# Mutations in a minibinder against a Eubacteriales cell wall hydrolase

A binder at this site on a cell wall hydrolase/autolysin from Eubacteriales had to reconcile two kinds of chemistry: nonpolar surfaces that could be covered, and nearby arginines, aspartates and backbone groups that are costly to remove from water without a partner. All structures and outcomes described here were predicted by computation, and none was measured in an assay.

Target sequence, possibly a single domain: MPNKLVVLDPGHGGRDSGATGNGLLEKNITLDIAKRVAARLAAYNVNVRLTRDNDTYISLSARANFANHLGADYFLSIHINAGGGTGFESYIYNGPVSPETSRFRSIIHRNIMNFLDDYGVVNRGEKTANFAVLRETGMPAVLIENLFIDTAKDAALLKDPEFINGLSEAITGGIVWALNLTAKPTTPAPTPTPQPTPAPTGPPETVSSWDPQGEVAKLKEAGFIVDDHPADAPLTWGEFAAVMNRLINVLNIKNNS

Starting minibinder: MYTLAELQDLDQAMFYFDFAVEDYENGGRLSENESGEKNTREEALENVEDRLARLEAALRAMQ

Predicted starting complex, target first:
Amino acid sequence: MPNKLVVLDPGHGGRDSGATGNGLLEKNITLDIAKRVAARLAAYNVNVRLTRDNDTYISLSARANFANHLGADYFLSIHINAGGGTGFESYIYNGPVSPETSRFRSIIHRNIMNFLDDYGVVNRGEKTANFAVLRETGMPAVLIENLFIDTAKDAALLKDPEFINGLSEAITGGIVWALNLTAKPTTPAPTPTPQPTPAPTGPPETVSSWDPQGEVAKLKEAGFIVDDHPADAPLTWGEFAAVMNRLINVLNIKNNS
Amino acid sequence: MYTLAELQDLDQAMFYFDFAVEDYENGGRLSENESGEKNTREEALENVEDRLARLEAALRAMQ
């Protein structure tokens, strides 16, 4: 069975700082949390991708459609709240959702609140909303609002690395529980003898969703490359620039210089 | 030889660029801004330009 795929969506980024308050920018906190969660999930049998891993702007629809493009099994959007309240809340889509979406949210919310209760953080409840990232994703999707950046006591916790680490652990634990993930085995020291590749066991194997040679063939058929290329061949800057210039010309997007 | 991570970063950069271009060709109607309104054609063009710059950065990181 292939590992499940989780997409983590650190809210905002780039020119969109998100909420601000008490010397904090939401975009930085959401990215920090997402990276900590991804690092912890590396110990488990799960694939993890982030909608961004640096300070860049991504539109709401692009985040959702990237998760759809990857065929993600679970989507978690990470935000910090604003508007003078206090505490933690979670959201699922306010239209029809699968029972599994409701289950994933309940598990995430409960596990996070088990941690947050030690800090006296208010449980603002499990809510629904018409947010684009929840509406446009094709898999169970949850958005979490992790305290209020503009409320002094909440911001003090958000500035505390021990709190952020514990919150990230609680989010991770919720994902592990909701997806029933197993830990990776401890890897012993490698044996010096190379292991032979297993022989195919019958008819051509069913191709996984990752088919890099097939992707190269699609580009050739579409006219973006003219020669056959092994999928593992190095790509030069010149070759990439040529492909990109052909894309720009097809799309009628002018260089604005 | 490129690592899996480098190829995944390139795929992600290409996906966002393609999405931004499609949105621009549809007048921004495929994307919402922070107010829940569709992007304008001008905002969509700005996103295309941003995504092209990010795609170039992804390629530079692979050298």

The binder's first helix laid F15, Y16 and F19 against the target helix bearing A62, N65, F66 and H69. A connecting loop reached target S59 and R135, and the second helix faced the target loops around R15 and T56. Each mutant was made from the running best and compared with it.

## N47→D

Predicted affinity was higher with N47→D, in the binder's second helix. The asparagine had hydrogen-bonded to target R15, whereas aspartate formed a salt bridge with it. Adding a complementary charge at nearly the same size probably explained the gain, although the binder also shifted, easing like-charge encounters elsewhere. This mutant became the running best.

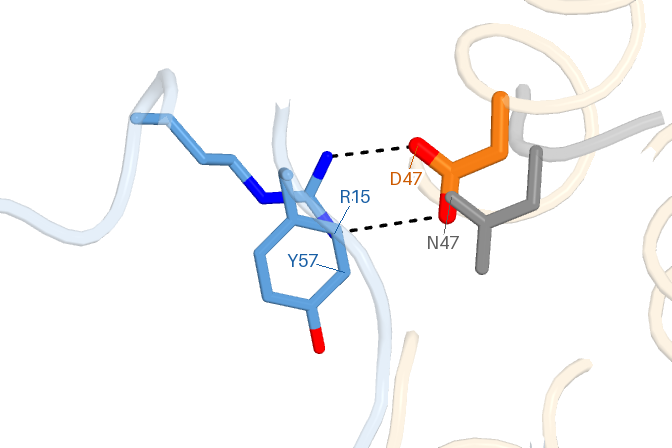
N47→D beside target R15 and Y57, with the old side chain gray, the new one orange and target residues blue. Throughout, dashed lines are the polar contacts of just the one model drawn; only those that persist from model to model count as bonds in the text.

## F19→E

F19→E, in the first helix, left predicted affinity about level. The ring had rested against target S61 and A62, while glutamate instead hydrogen-bonded to N65. At this partly polar patch, the bond may have offset the lost packing. F19 was retained.

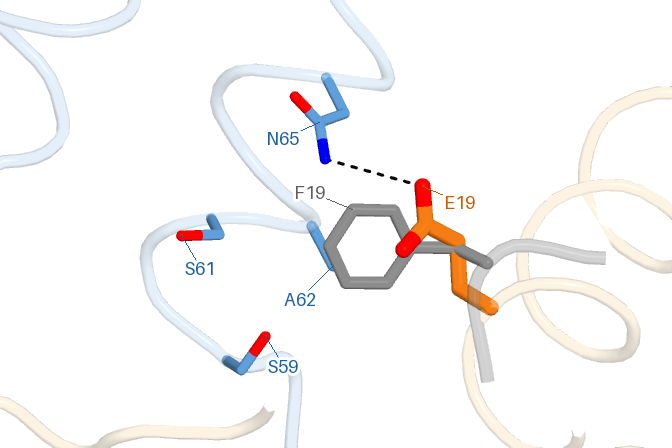
F19→E with target S59, S61, A62 and N65.

## F19→E and N39→H

Combining F19→E with the loop mutation N39→H was expected to hurt. Glutamate again traded packing for a bond to target N65. Histidine bonded to and lay against target Y57, which asparagine had only grazed. Since F19→E alone was neutral, histidine was the likely liability, perhaps through repositioning: binder R51 lost its bond to target T56, and binder E34 approached the like-charged target D16. The pair was discarded.

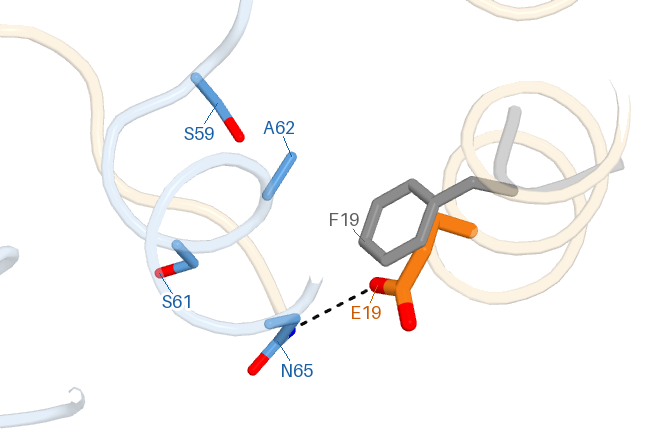
F19→E in the double mutant, with target S59, S61, A62 and N65.

## E49→R and R51→A

The second-helix pair E49→R and R51→A was superior by the score. Position 49, previously without a stable partner, now placed a positive charge near target K254. Alanine gave up the hydrogen bonds from R51 to target T56 and the Y57 backbone. Neither local change explained the gain, though the binder resettled and its E32 backbone bonded to target S61. Both mutations entered the running best, their separate contributions unknown.

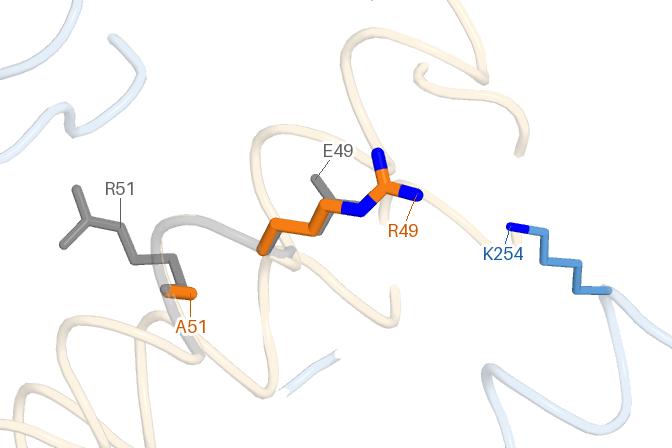
R51→A and E49→R with target K254, the old binder overlaid on the new pose.

## Q12→N and Y16→W

Together, Q12→N and Y16→W in the first helix were predicted to impair binding severely. Glutamine had hydrogen-bonded to target R49 and the backbone of L50 and T51, while touching F66. Tyrosine had bonded to the T51 backbone and nestled against I58, A62 and F66. The mutant could not be placed reliably, so its contacts were unknown. Asparagine may have been too short, or tryptophan too bulky. Neither was kept.

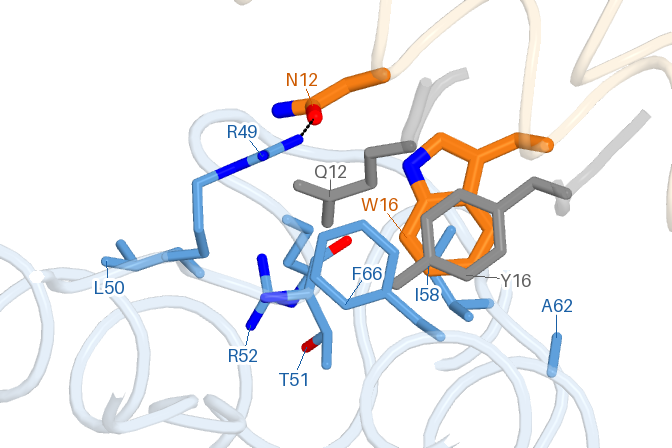
Y16→W and Q12→N with target R49, L50, T51, R52, I58, A62 and F66.

## R54→M

R54→M, in the second helix, was expected to help. In the running best, arginine made only glancing contact with target D53 and T56. Methionine settled against T56 and I58, suggesting that a flexible, uncharged chain suited the threonine methyl and isoleucine side chain better. The mutation was carried forward.

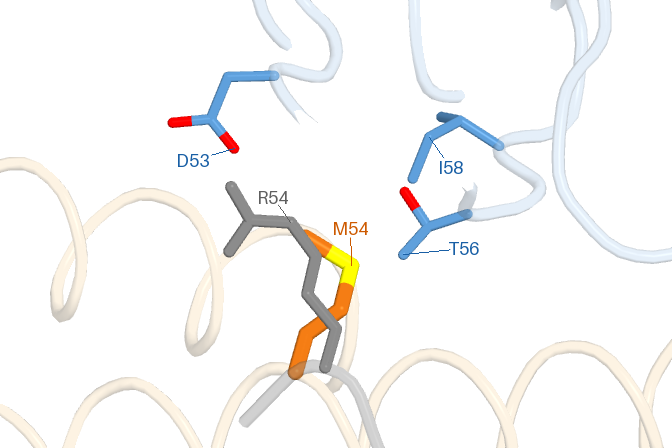
R54→M with target D53, T56 and I58.

## F15→R and L30→V

Predicted affinity was lower for F15→R with L30→V. In the first helix, phenylalanine had covered target N65, F66 and H69; arginine bonded to and lay against H69 alone. In the loop, leucine and valine both merely brushed target S61. Lost aromatic packing was the more plausible cause, though it was not isolated, and the running best stood.

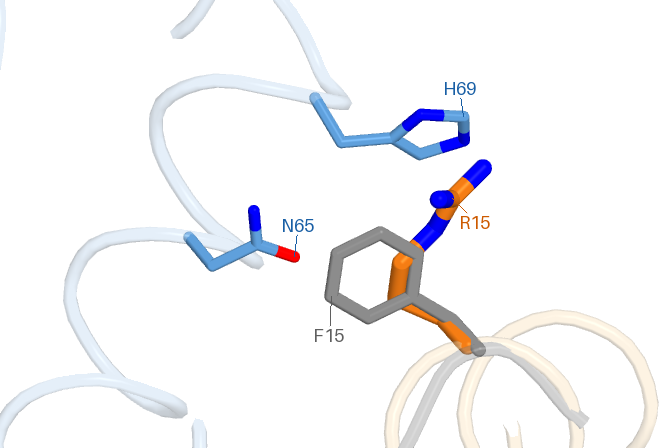
F15→R with target N65 and H69, the old binder overlaid on the new pose.

## Y16→M

Y16→M proved inferior by the score. Methionine preserved contact with target I58 and F66 but lost A62 and the hydrogen bond to the T51 backbone. A backbone bond between binder E32 and target L60 also disappeared. The position appeared to need more than a nonpolar filler, and tyrosine, with both a ring and a hydroxyl, stayed.

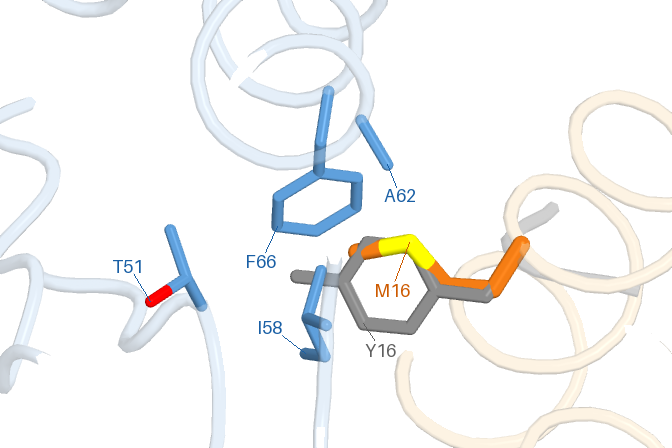
Y16→M with target T51, I58, A62 and F66.

## E25→H

E25→H, late in the first helix, made little difference to predicted binding. Glutamate had no persistent partner, whereas histidine touched target L251. Binder L55 and L59 also met target M244 and W237, respectively. These additions brought no evident benefit, and the mutation was dropped.

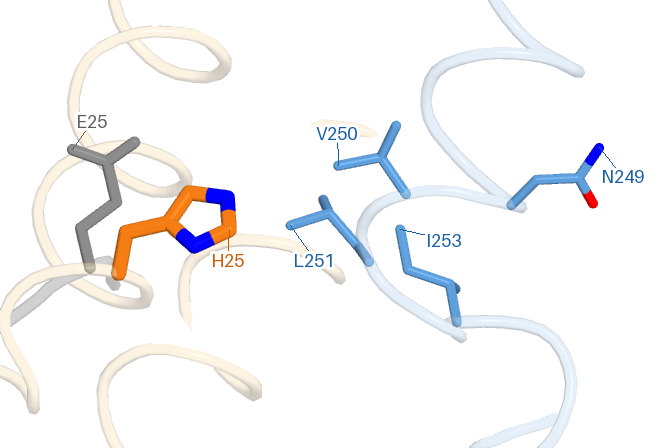
E25→H with target N249, V250, L251 and I253.

## D11→E

The first-helix mutant D11→E was comparable by the score. The longer acid kept the hydrogen bond to target H69 and added a salt bridge to R49. The cost of desolvating and ordering a flexible charged chain may have cancelled the attraction. D11 remained.

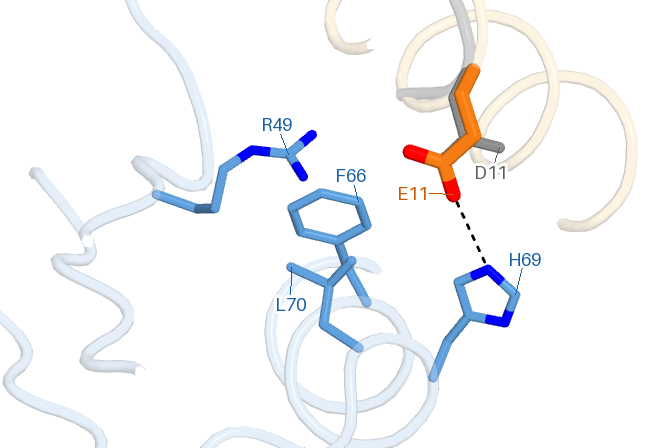
D11→E with target R49, F66, H69 and L70, the old binder overlaid on the new pose.

## Y24→R

Y24→R was expected neither to help nor to hurt. This first-helix tyrosine had only skimmed target K254, and arginine found no lasting contact, so little was apparently at stake. The running best was unchanged.

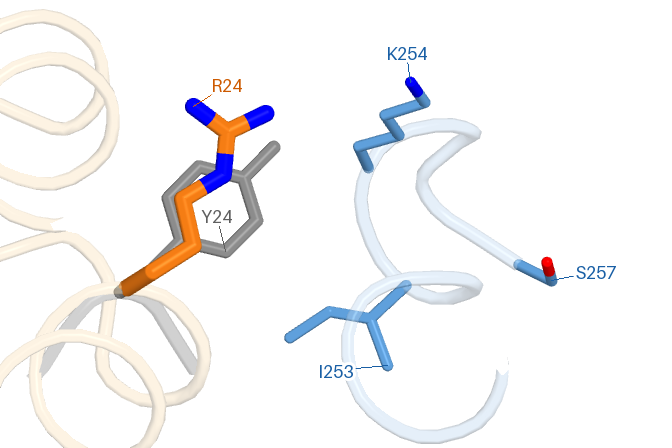
Y24→R with target I253, K254 and S257.

## F15→Y and L45→E

F15→Y with L45→E was predicted to impair binding. Tyrosine retained the ring's contacts with target N65, F66 and H69 and added a bond to the N65 backbone. In the second helix, glutamate lost leucine's faint contact with target V250. The backbone bond from binder E32 to target L60 was lost too. Neither mutation could be blamed individually, and both were set aside.

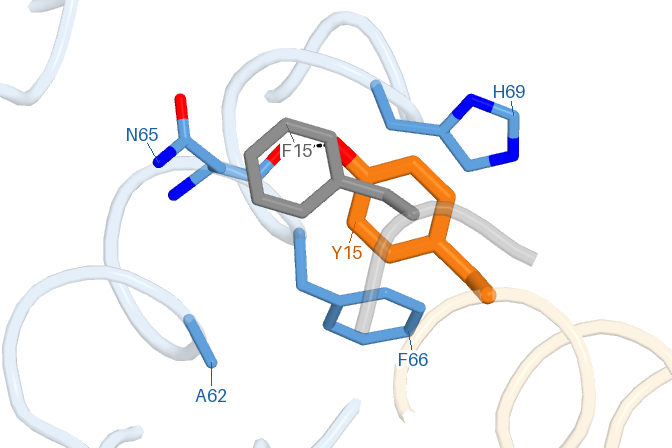
F15→Y with target A62, N65, F66 and H69.

## Q8→R and Y24→G

The first-helix pair Q8→R and Y24→G was expected to hurt. Glutamine had lain against target R49 and bonded to it through the backbone; arginine replaced this with a like-charge encounter. Glycine removed the marginal contact with target K254, and binder E32 again lost its bond to target L60. Repulsion, or glycine's tendency to loosen helices, could have been responsible. Neither mutation was adopted.

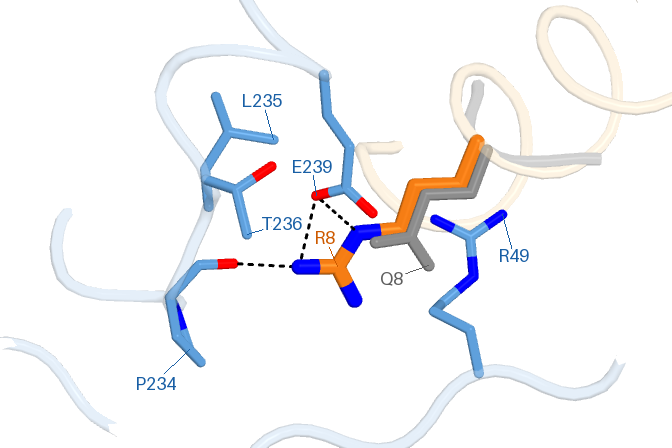
Q8→R with target R49, P234, L235, T236 and E239, the old binder overlaid on the new pose.

## M14→R

Predicted affinity was essentially unchanged by M14→R. Neither side chain at this first-helix position engaged the target consistently, which probably explained the indifference to charge. Methionine was kept.

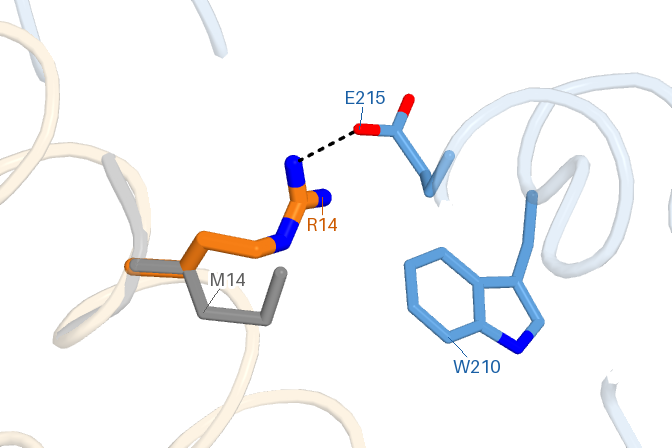
M14→R with target W210 and E215.

## L55→Y

With L55→Y, in the second helix, predicted affinity was lower. Tyrosine rested against target V243, which leucine had scarcely reached, but the backbone bond between binder E32 and target L60 was lost. The larger ring may have fitted poorly, although its own contacts did not explain the decline. Leucine was retained.

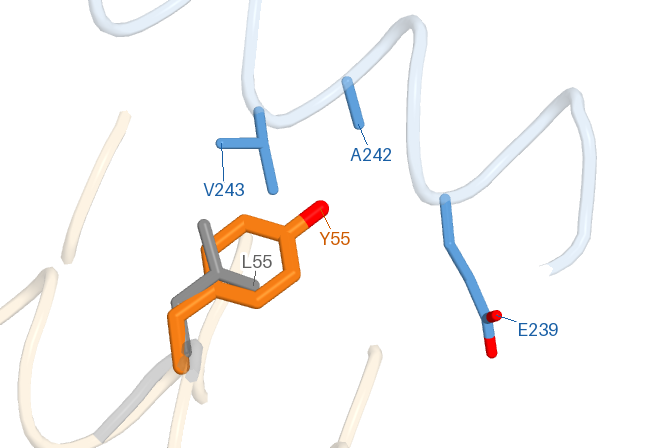
L55→Y with target E239, A242 and V243.

## What the target favored

The best design overall carried N47→D, E49→R, R51→A and R54→M, all in the second helix. It was far superior to the start by the score, and its interface was modelled with confidence.

Final minibinder: MYTLAELQDLDQAMFYFDFAVEDYENGGRLSENESGEKNTREEALEDVRDALAMLEAALRAMQ

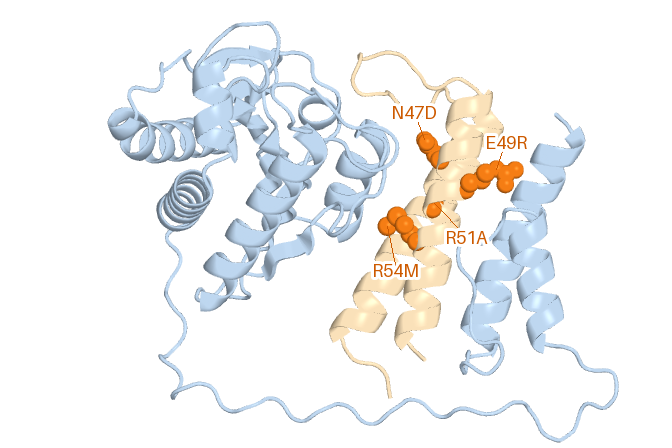
The final complex, with the target pale blue, the binder pale orange and side chains differing from the start as orange spheres.

The predictions favored an interface centered on the binder's first helix: glutamine at 12 reaching target R49 and the adjoining backbone, phenylalanine at 15 over N65, F66 and H69, and tyrosine at 16 combining nonpolar packing with a bond to T51. Support was most direct for Y16, since Q12 and F15 were changed only in pairs. Positions 11, 14, 19 and 25 tolerated the replacements tried singly, as did 24.

In the second helix, the predictions favored aspartate at 47, joining binder D50 against target R15, and methionine at 54 against T56 and I58. Arginine at 49 and alanine at 51 were supported only together. The loop's E32 paired with target R135 and bonded to the L60 backbone, a bond lost in several inferior mutants.

Changes to avoid included methionine at 16, tyrosine at 55 and, less certainly, histidine at 39, a positive charge at 8 beside target R49, and loss of the ring at 15. Shortening Q12 while enlarging Y16 was the most damaging change in predicted binding.